Interviewer: What is the target, and where does the binder sit?

Designer: It is a bacterial protein with an AbiEi family antitoxin domain, from a type IV toxin-antitoxin system. Our antibody Fv sits on a helix rich in charged and aromatic residues, plus neighboring strands and loops. All structures and outcomes here are computed predictions, plausible but unconfirmed by measurement.

Interviewer: The target sequence is MKKTALNIAKIRKQTGETFTRSQALSAGMTKYRLYRLLDEGFLIPLGVGVYRWSEAEPIDLNLVEIAQRCPQATLCLETALARHNLTDQIPSHIDIAVPRESSRIRFQSPVQLHYFDQKTFDLGRTSISIGDGKKIGLYTPERSIIDVVRLRHDHGKELAWDALRRWLKKRGSSPAKLIRLAEKIHGTEKALRAALEVLY

The starting antibody is VH: QVQLVQSGAEVKKPGASVKVSCKASGYTFTNYFMHWVRQAPGQGLEWMGWIFPYEGQTNYAQKVQGRVTMTADTSTSTAYMDLRSLRSDDTAVYYCARRESGRGMDVWGQGTTVTVSS VL: DIVMTQTPLSLSVTPGQPASISCKSSQSLLGENGKSLLYWYLQKPGQPPQLLIYEASNRFSGVPDRFSGSGSGTDFTLKISRVEAEDVGIYYCMQYLDQKGTFGQGTKVEIK

Folding the sequences together gives this model.
Amino acid sequence: MKKTALNIAKIRKQTGETFTRSQALSAGMTKYRLYRLLDEGFLIPLGVGVYRWSEAEPIDLNLVEIAQRCPQATLCLETALARHNLTDQIPSHIDIAVPRESSRIRFQSPVQLHYFDQKTFDLGRTSISIGDGKKIGLYTPERSIIDVVRLRHDHGKELAWDALRRWLKKRGSSPAKLIRLAEKIHGTEKALRAALEVLY
Amino acid sequence: QVQLVQSGAEVKKPGASVKVSCKASGYTFTNYFMHWVRQAPGQGLEWMGWIFPYEGQTNYAQKVQGRVTMTADTSTSTAYMDLRSLRSDDTAVYYCARRESGRGMDVWGQGTTVTVSS
Amino acid sequence: DIVMTQTPLSLSVTPGQPASISCKSSQSLLGENGKSLLYWYLQKPGQPPQLLIYEASNRFSGVPDRFSGSGSGTDFTLKISRVEAEDVGIYYCMQYLDQKGTFGQGTKVEIK
């Protein structure tokens, strides 16, 4: 039993906590060893060819799968608003933006994909740490507001206006900077200006 | 809504081959071992082997080694079991079954009857 | 090369009474994870098998708590505390050591 635990610890150090099949093989793990570890419950499958050690510290496994399989994945809309404390709604799934030309990916995680314009995809895009040295994209509060306003007819006007109202109360918010960002993204500037006149 | 749907019944002569299909839905096909198990009329279950669809790695029971080929088509999420040089004692219901990591065969197909007779 | 021996091969049980099925392996089924790689399946009449117990003693999701598995190494037992009409069928133990499977002969459970 102790020899098995030491052997697992050594292999885990070589692969890290979350890894691809290719990374495991490149680290010198045989196919038969990988399959045995999977079969005996040492590994949790997270997606196509992605695995995590079952004894690894708890982290958000959904976000780890998403980041591993889609490097450009960016938290958006209601999911991003919740992370910025701009809504009290609890998202029922994970809103992920990808560039419009992206290949379709079917996730095990409860993801709703949104295909955003390639030319403006990176406007207001940041990243956050999700553990294991991994990062996932997150839109700024300003970009998130612009996106929910742009898509308000599909995702709810109340969500959009509540988020804008909450943002206006935050220290350091700048309506002028918000409008300048909105000018770069088609379809939001007029609605945003109108809403700011009423809410101010 | 995990589901395995197998191909229809087959009647074959001794010496022929049979290829049974198993279409998976409702889960990530490449993440799970697919097993094949058969059951001759009035007899118990006999494990035949598995395939891991990601790269097609297989492991076969000794009794069918050399006569069986298991394959997987990841684009259609379909596993196949091809049994060659059929004999009358290969008459059985053939099942595919998904095995979840750390557990057993938790989802089974409906079974495919293969009859080998002259 | 692992031989799995089930006893008895047939059981007739009055509804509401307990049932017990033994499964013995020709060698230890202990895996690297410290668990016995022993599984129990039920095949109801006209149906594919269904998983009941994994790793000797863990009930699969949705399996009633009247089913319990015990044992380790080479000797294993499946118990049904109160047999119901829906429990009729053939029960198989299966070993899965080193990624190769072997089923026991099966135990037919019937209602008197």

H: and L: mark its heavy and light chains, each numbered sequentially, and target residues carry no prefix.

Take H:F33→W + L:G34→F + L:E55→R. H:F33 rests against Y35, L38 and D39, while L:G34 grazes M1 and L:E55 grazes E40. Does this variant make the binder stickier?

Designer: No, it is predicted to be less sticky, with no reliable pose. Tryptophan may crowd the helix, though any of the substitutions could be responsible.

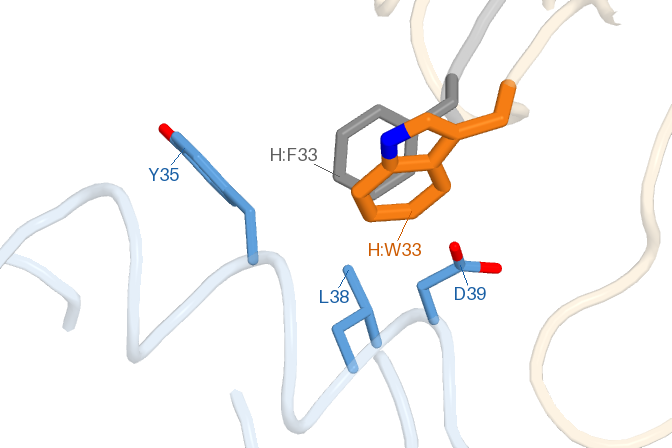
H:F33→W is shown with the old side chain gray, the new one orange, and target Y35, L38 and D39 blue. Only one of the repeated predictions is pictured each time, with dashes for its possible hydrogen bonds; the description keeps to bonds found in a majority of the models.

Interviewer: L:N33 hydrogen-bonds to E40 and touches F42, and L:D98 forms a salt bridge with R36. Would L:N33→P + L:D98→G tighten or loosen the grip?

Designer: Loosen it, the model suggests. The new contacts are uncertain, but proline lacks a backbone hydrogen-bond donor and glycine cannot form a salt bridge, so both anchors may suffer.

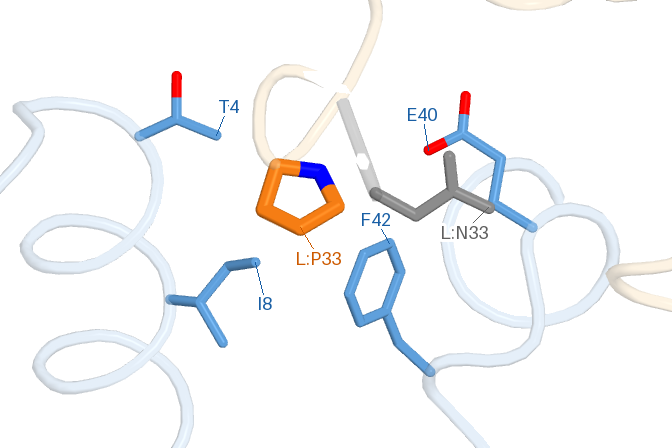
L:N33→P appears with target E40 and F42.

Interviewer: H:N31 touches P45 and bonds to the G47 backbone, H:F33 lies on the helix, and H:R99 pairs with D39. Would H:N31→M + H:F33→L + H:R99→H strengthen binding?

Designer: No, predicted binding weakens, and no clear pose emerges. Histidine, shorter and mostly neutral, probably cannot replace arginine against D39, and the other changes may add to the cost.

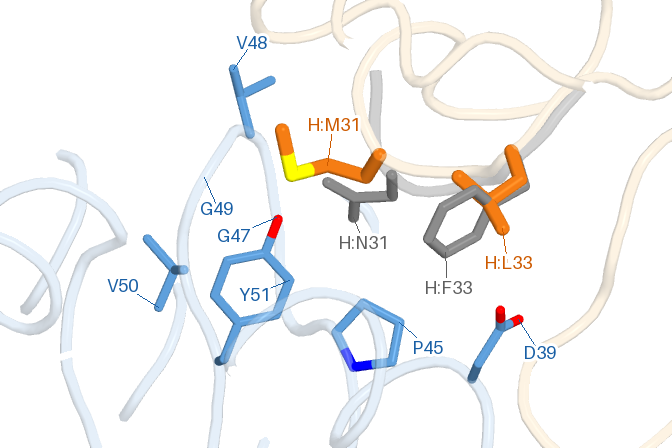
H:N31→M + H:F33→L is laid onto the earlier pose, near target D39, P45 and G47.

Interviewer: H:Y54 lies against R21, V48 and G49, and H:Q57 against Y35. I only have budget for improvements. Does H:Y54→S + H:Q57→D qualify?

Designer: It qualifies; predicted binding goes up, making this the current lead. H:S54 hydrogen-bonds to the G49 backbone. H:D57 hydrogen-bonds to Y35 and takes over the R21 salt bridge from H:E55. Short polar groups seem to suit this patch, though neither earns the credit alone.

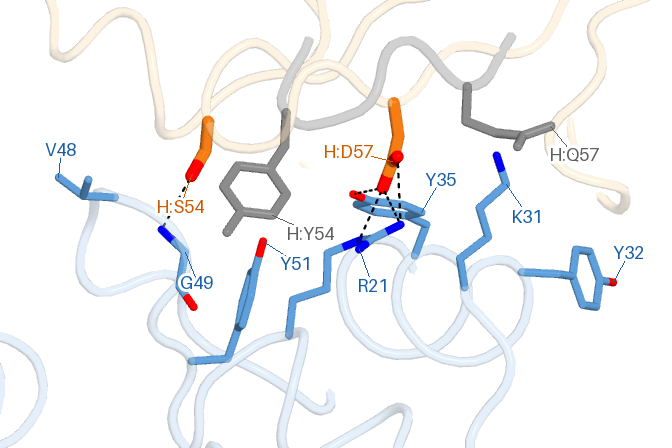
H:Y54→S + H:Q57→D appears with target R21, Y35 and G49.

Interviewer: H:S101 now only brushes L38 and D39, while L:N33 still bonds to E40. Does H:S101→G + L:N33→L bind more tightly or more loosely than the current lead?

Designer: Far more loosely in the prediction, without a dependable pose. Leucine's side chain cannot hydrogen-bond to E40, and glycine may make the heavy-chain loop too flexible.

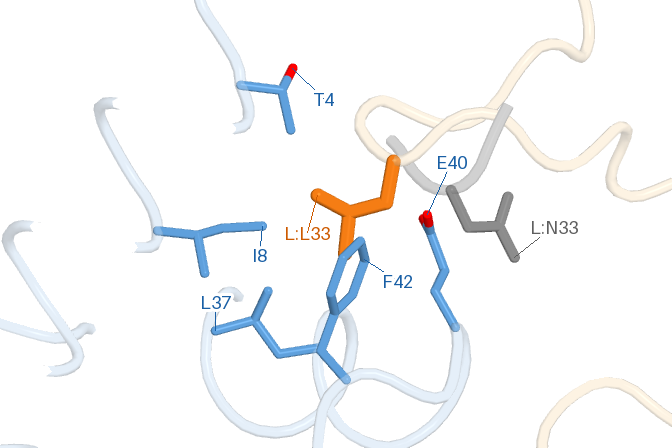
L:N33→L is laid onto the earlier pose, beside target E40 and F42.

Interviewer: H:S54 bonds to G49, and L:Y96 leans on D39. Does H:S54→F + L:Y96→V make the binder stickier?

Designer: No, less sticky, as modelled. H:F54 spreads over P45, G47, V48, G49 and Y51 but loses the hydrogen bond, and L:V96 hardly reaches D39. H:F33 also loses L38, and H:F52 loses Y51. The added surface apparently fails to repay those losses.

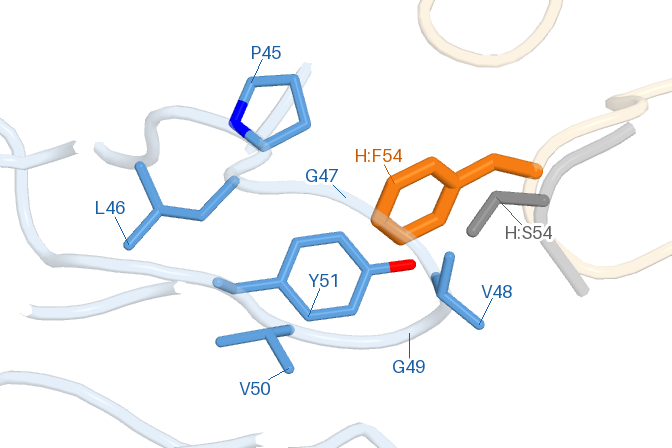
H:S54→F appears with target P45, G47, V48, G49 and Y51.

Interviewer: H:R99 pairs with D39, L:E32 pairs with R33, and L:N33 bonds to E40. Would H:R99→N + L:E32→N + L:N33→E tighten or loosen the grip?

Designer: Loosen it sharply, by the prediction. The placement is unresolved, but removing both salt bridges while putting an acid beside E40 probably spoils the charge match.

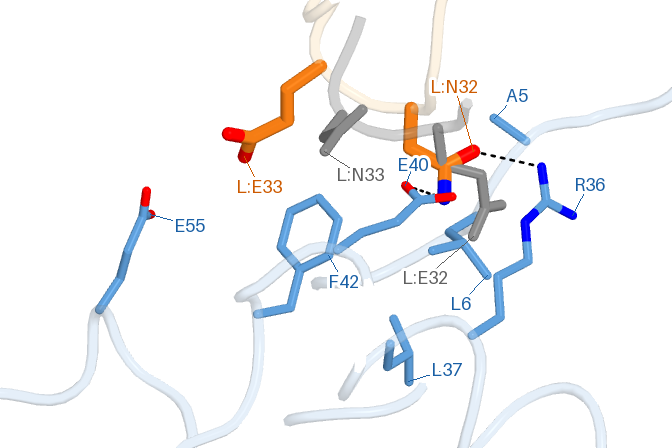
L:E32→N + L:N33→E appears with target R36, E40 and F42.

Interviewer: H:F52 contacts Y35, L38 and Y51. L:G31 skims E40, and L:L37 rests on it. Would H:F52→M + L:G31→K + L:L37→K strengthen binding?

Designer: No, it is expected to weaken, and there is no trustworthy pose to explain why. Losing the aromatic ring against Y35 is one possibility.

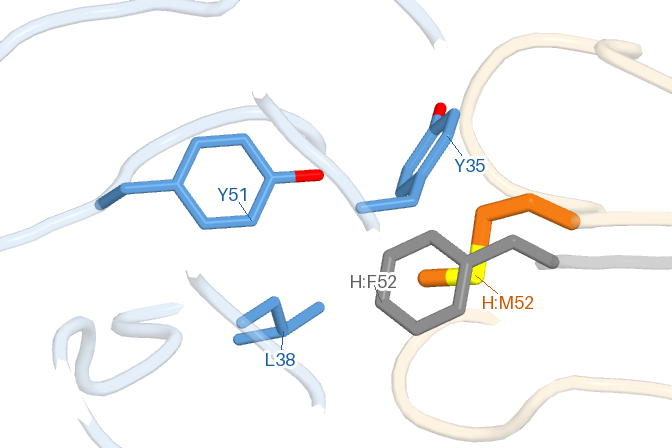
H:F52→M appears with target Y35, L38 and Y51.

Interviewer: H:N31 now touches P45 and bonds to Q108, while H:E55 touches R21 and bonds to Y51. Does H:N31→Y + H:E55→D earn a place in my budget?

Designer: It doesn't; computed binding falls steeply, leaving the contacts uncertain. Aspartate keeps the charge but may be too short to reach Y51, and tyrosine may fit poorly in this lead.

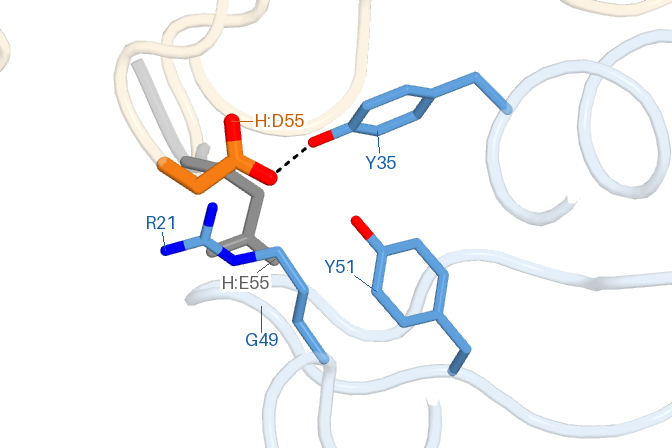
H:E55→D appears with target R21, G49 and Y51.

Interviewer: H:D57 engages R21 and Y35, and L:L37 meets E40. Does H:D57→W + L:L37→K bind more tightly or more loosely?

Designer: Much more loosely, the model says, with no settled pose. Tryptophan gives up the charge that pairs with R21, a likely cost, although the lysine's share cannot be separated.

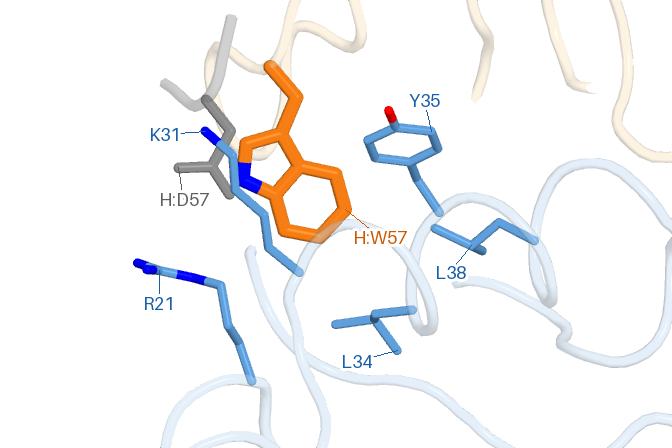
H:D57→W appears with target R21, K31 and Y35.

Interviewer: Consider H:D57→Y + L:E32→K + L:L97→Q. The acids pair with R21 and R33 respectively, and L:L97 has no steady partner. Is this stickier?

Designer: No, it is predicted to be far less sticky. No convincing pose forms, plausibly because both salt bridges go and lysine brings positive charge toward R33.

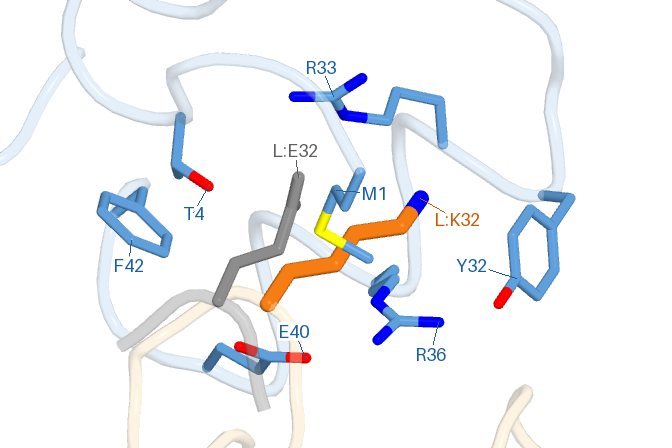
L:E32→K is laid onto the earlier pose, near target R33, R36 and E40.

Interviewer: With H:F52 against Y35, L38 and Y51, and L:E32 paired with R33, would H:F52→I + L:E32→K tighten or loosen the grip?

Designer: Loosen it greatly, as computed, and the geometry is again unclear. The repeated charge reversal is a suspect, but branched isoleucine may also be a poor replacement for a flat ring.

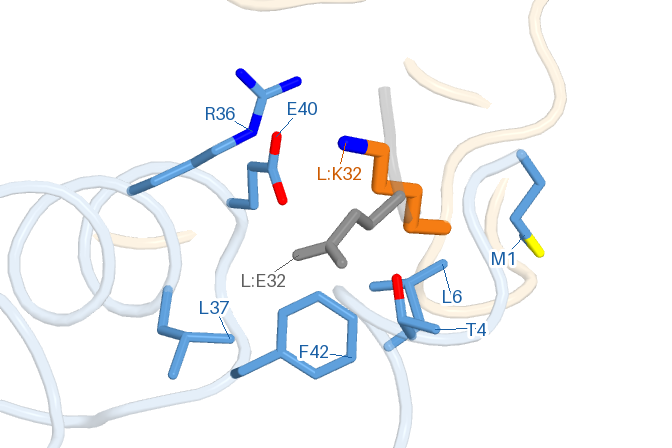
L:E32→K appears with target R36, E40 and F42.

Interviewer: H:S101 scarcely reaches L38 and D39, and L:L37 sits against E40. Would H:S101→Y + L:L37→R strengthen binding?

Designer: Yes, predicted binding strengthens, and both substitutions join the current lead. H:Y101 covers L38 and P45, while L:R37 forms a salt bridge with D39, though H:N31 loses its hold on P45 and Q108. Filling a hydrophobic patch and pairing an acid could each help.

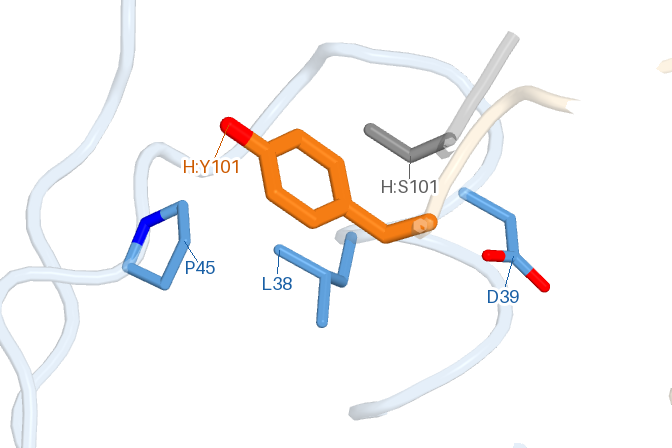
H:S101→Y appears with target L38, D39 and P45.

Interviewer: H:N31 now just grazes Q108. L:Q99 touches Y32 and Y35 and hydrogen-bonds to D39. Does H:N31→Y + L:Q99→L qualify as an improvement?

Designer: It doesn't; modelled binding is flat, so the current lead stays. H:Y31 meets G47 and Q108, and L:L99 lies against Y32, Y35 and R36 without the D39 bond. New packing may simply offset lost hydrogen bonding.

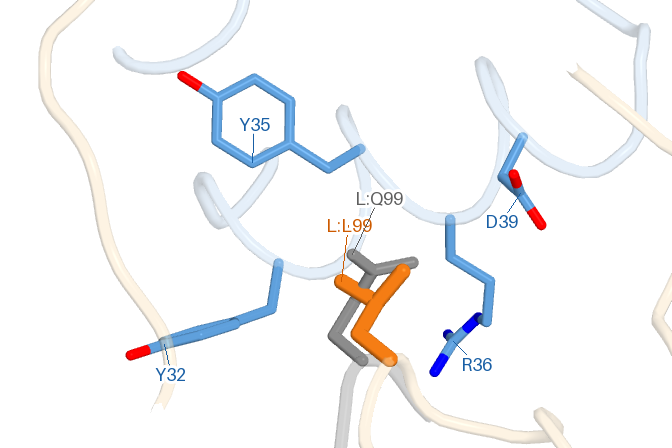
L:Q99→L appears with target Y32, Y35, R36 and D39.

Interviewer: H:F52 rests on Y35, and H:Y101 on L38 and P45. Does H:F52→D + H:Y101→N bind more tightly or more loosely?

Designer: Far more loosely, according to the prediction. H:D52 touches and hydrogen-bonds to Y35, H:N101 contacts D39, and salt bridges appear elsewhere. Those polar gains apparently cannot replace the nonpolar surface the rings bury.

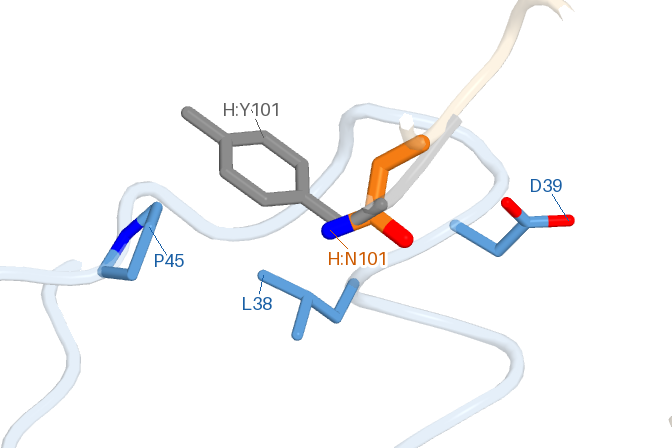
H:Y101→N appears with target L38, D39 and P45.

Interviewer: H:F52, H:D57 and L:Q99 all touch Y35, with H:D57 also holding R21 and L:Q99 holding D39. Does H:F52→Y + H:D57→W + L:Q99→Y make the binder stickier?

Designer: No, it is expected to be much less sticky, with no credible pose. Larger side chains all around Y35 may crowd it, and the acid facing R21 is gone.

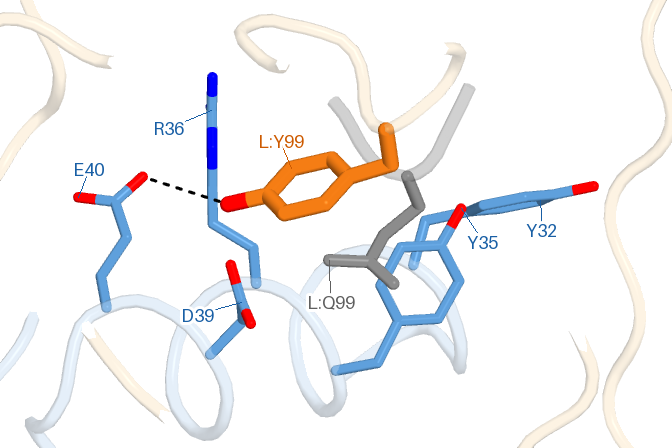
L:Q99→Y appears with target Y32, Y35, R36 and D39.

Interviewer: The H:G102 backbone bonds to D39, L:N33 engages E40 and F42, and L:Q99 meets Y32, Y35 and D39. Would H:G102→F + L:N33→S + L:Q99→L tighten or loosen the grip?

Designer: Tighten it, the model predicts, so this becomes the current lead. H:F102 keeps a backbone bond to D39 and adds packing against E40 and G41. L:S33 still hydrogen-bonds to E40 and touches F42, while L:L99 contacts Y32, Y35 and R36. The added ring may help, but no variant isolates it.

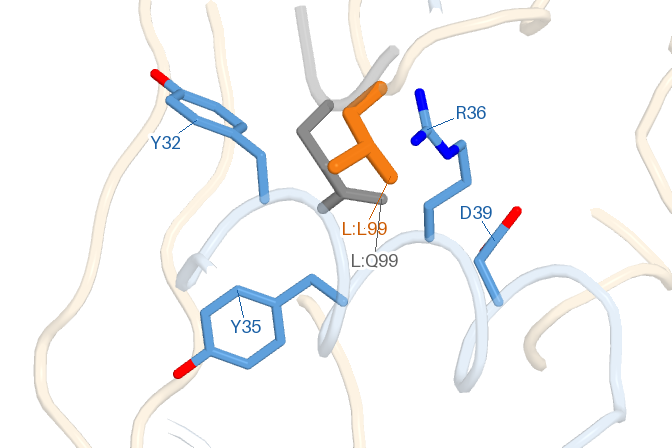
L:Q99→L is shown beside target Y32, Y35, R36 and D39.

Interviewer: Which design ranks best overall?

Designer: That one, carrying H:Y54→S + H:Q57→D + H:S101→Y + H:G102→F + L:N33→S + L:L37→R + L:Q99→L. Its predicted binding is far better than the start's, with moderate confidence in the interface.

Its sequence is VH: QVQLVQSGAEVKKPGASVKVSCKASGYTFTNYFMHWVRQAPGQGLEWMGWIFPSEGDTNYAQKVQGRVTMTADTSTSTAYMDLRSLRSDDTAVYYCARREYFRGMDVWGQGTTVTVSS VL: DIVMTQTPLSLSVTPGQPASISCKSSQSLLGESGKSRLYWYLQKPGQPPQLLIYEASNRFSGVPDRFSGSGSGTDFTLKISRVEAEDVGIYYCMQYLDLKGTFGQGTKVEIK

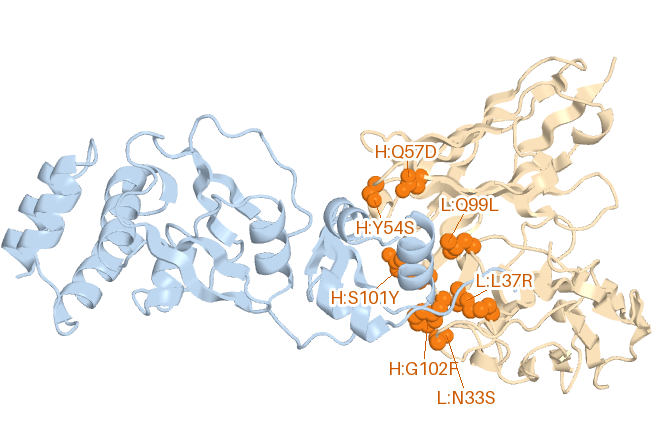
The final complex shows the target in pale blue and the binder in pale orange, with side chains changed from the start as orange spheres.

Interviewer: So what does this target want from a binder?

Designer: The predictions favor matched charges around a nonpolar center. That means acids at H:57 for R21 and K31, at L:32 for R33 and R36, and at L:98 for R36, with arginines at H:99 and L:37 facing D39.

For packing, they favor phenylalanines at H:33 and H:52 over Y35 and L38, tyrosine at H:101 over L38 and P45, and tyrosine at L:96 against D39. Phenylalanine fits at H:102, as does leucine at L:99. Small polar side chains suit H:54 and L:33.

They argue against removing or reversing the paired charges, stripping the central rings, putting bulky aromatics at H:57, or placing proline, leucine or glutamate at L:33. Because every variant combines substitutions, each preference remains an inference.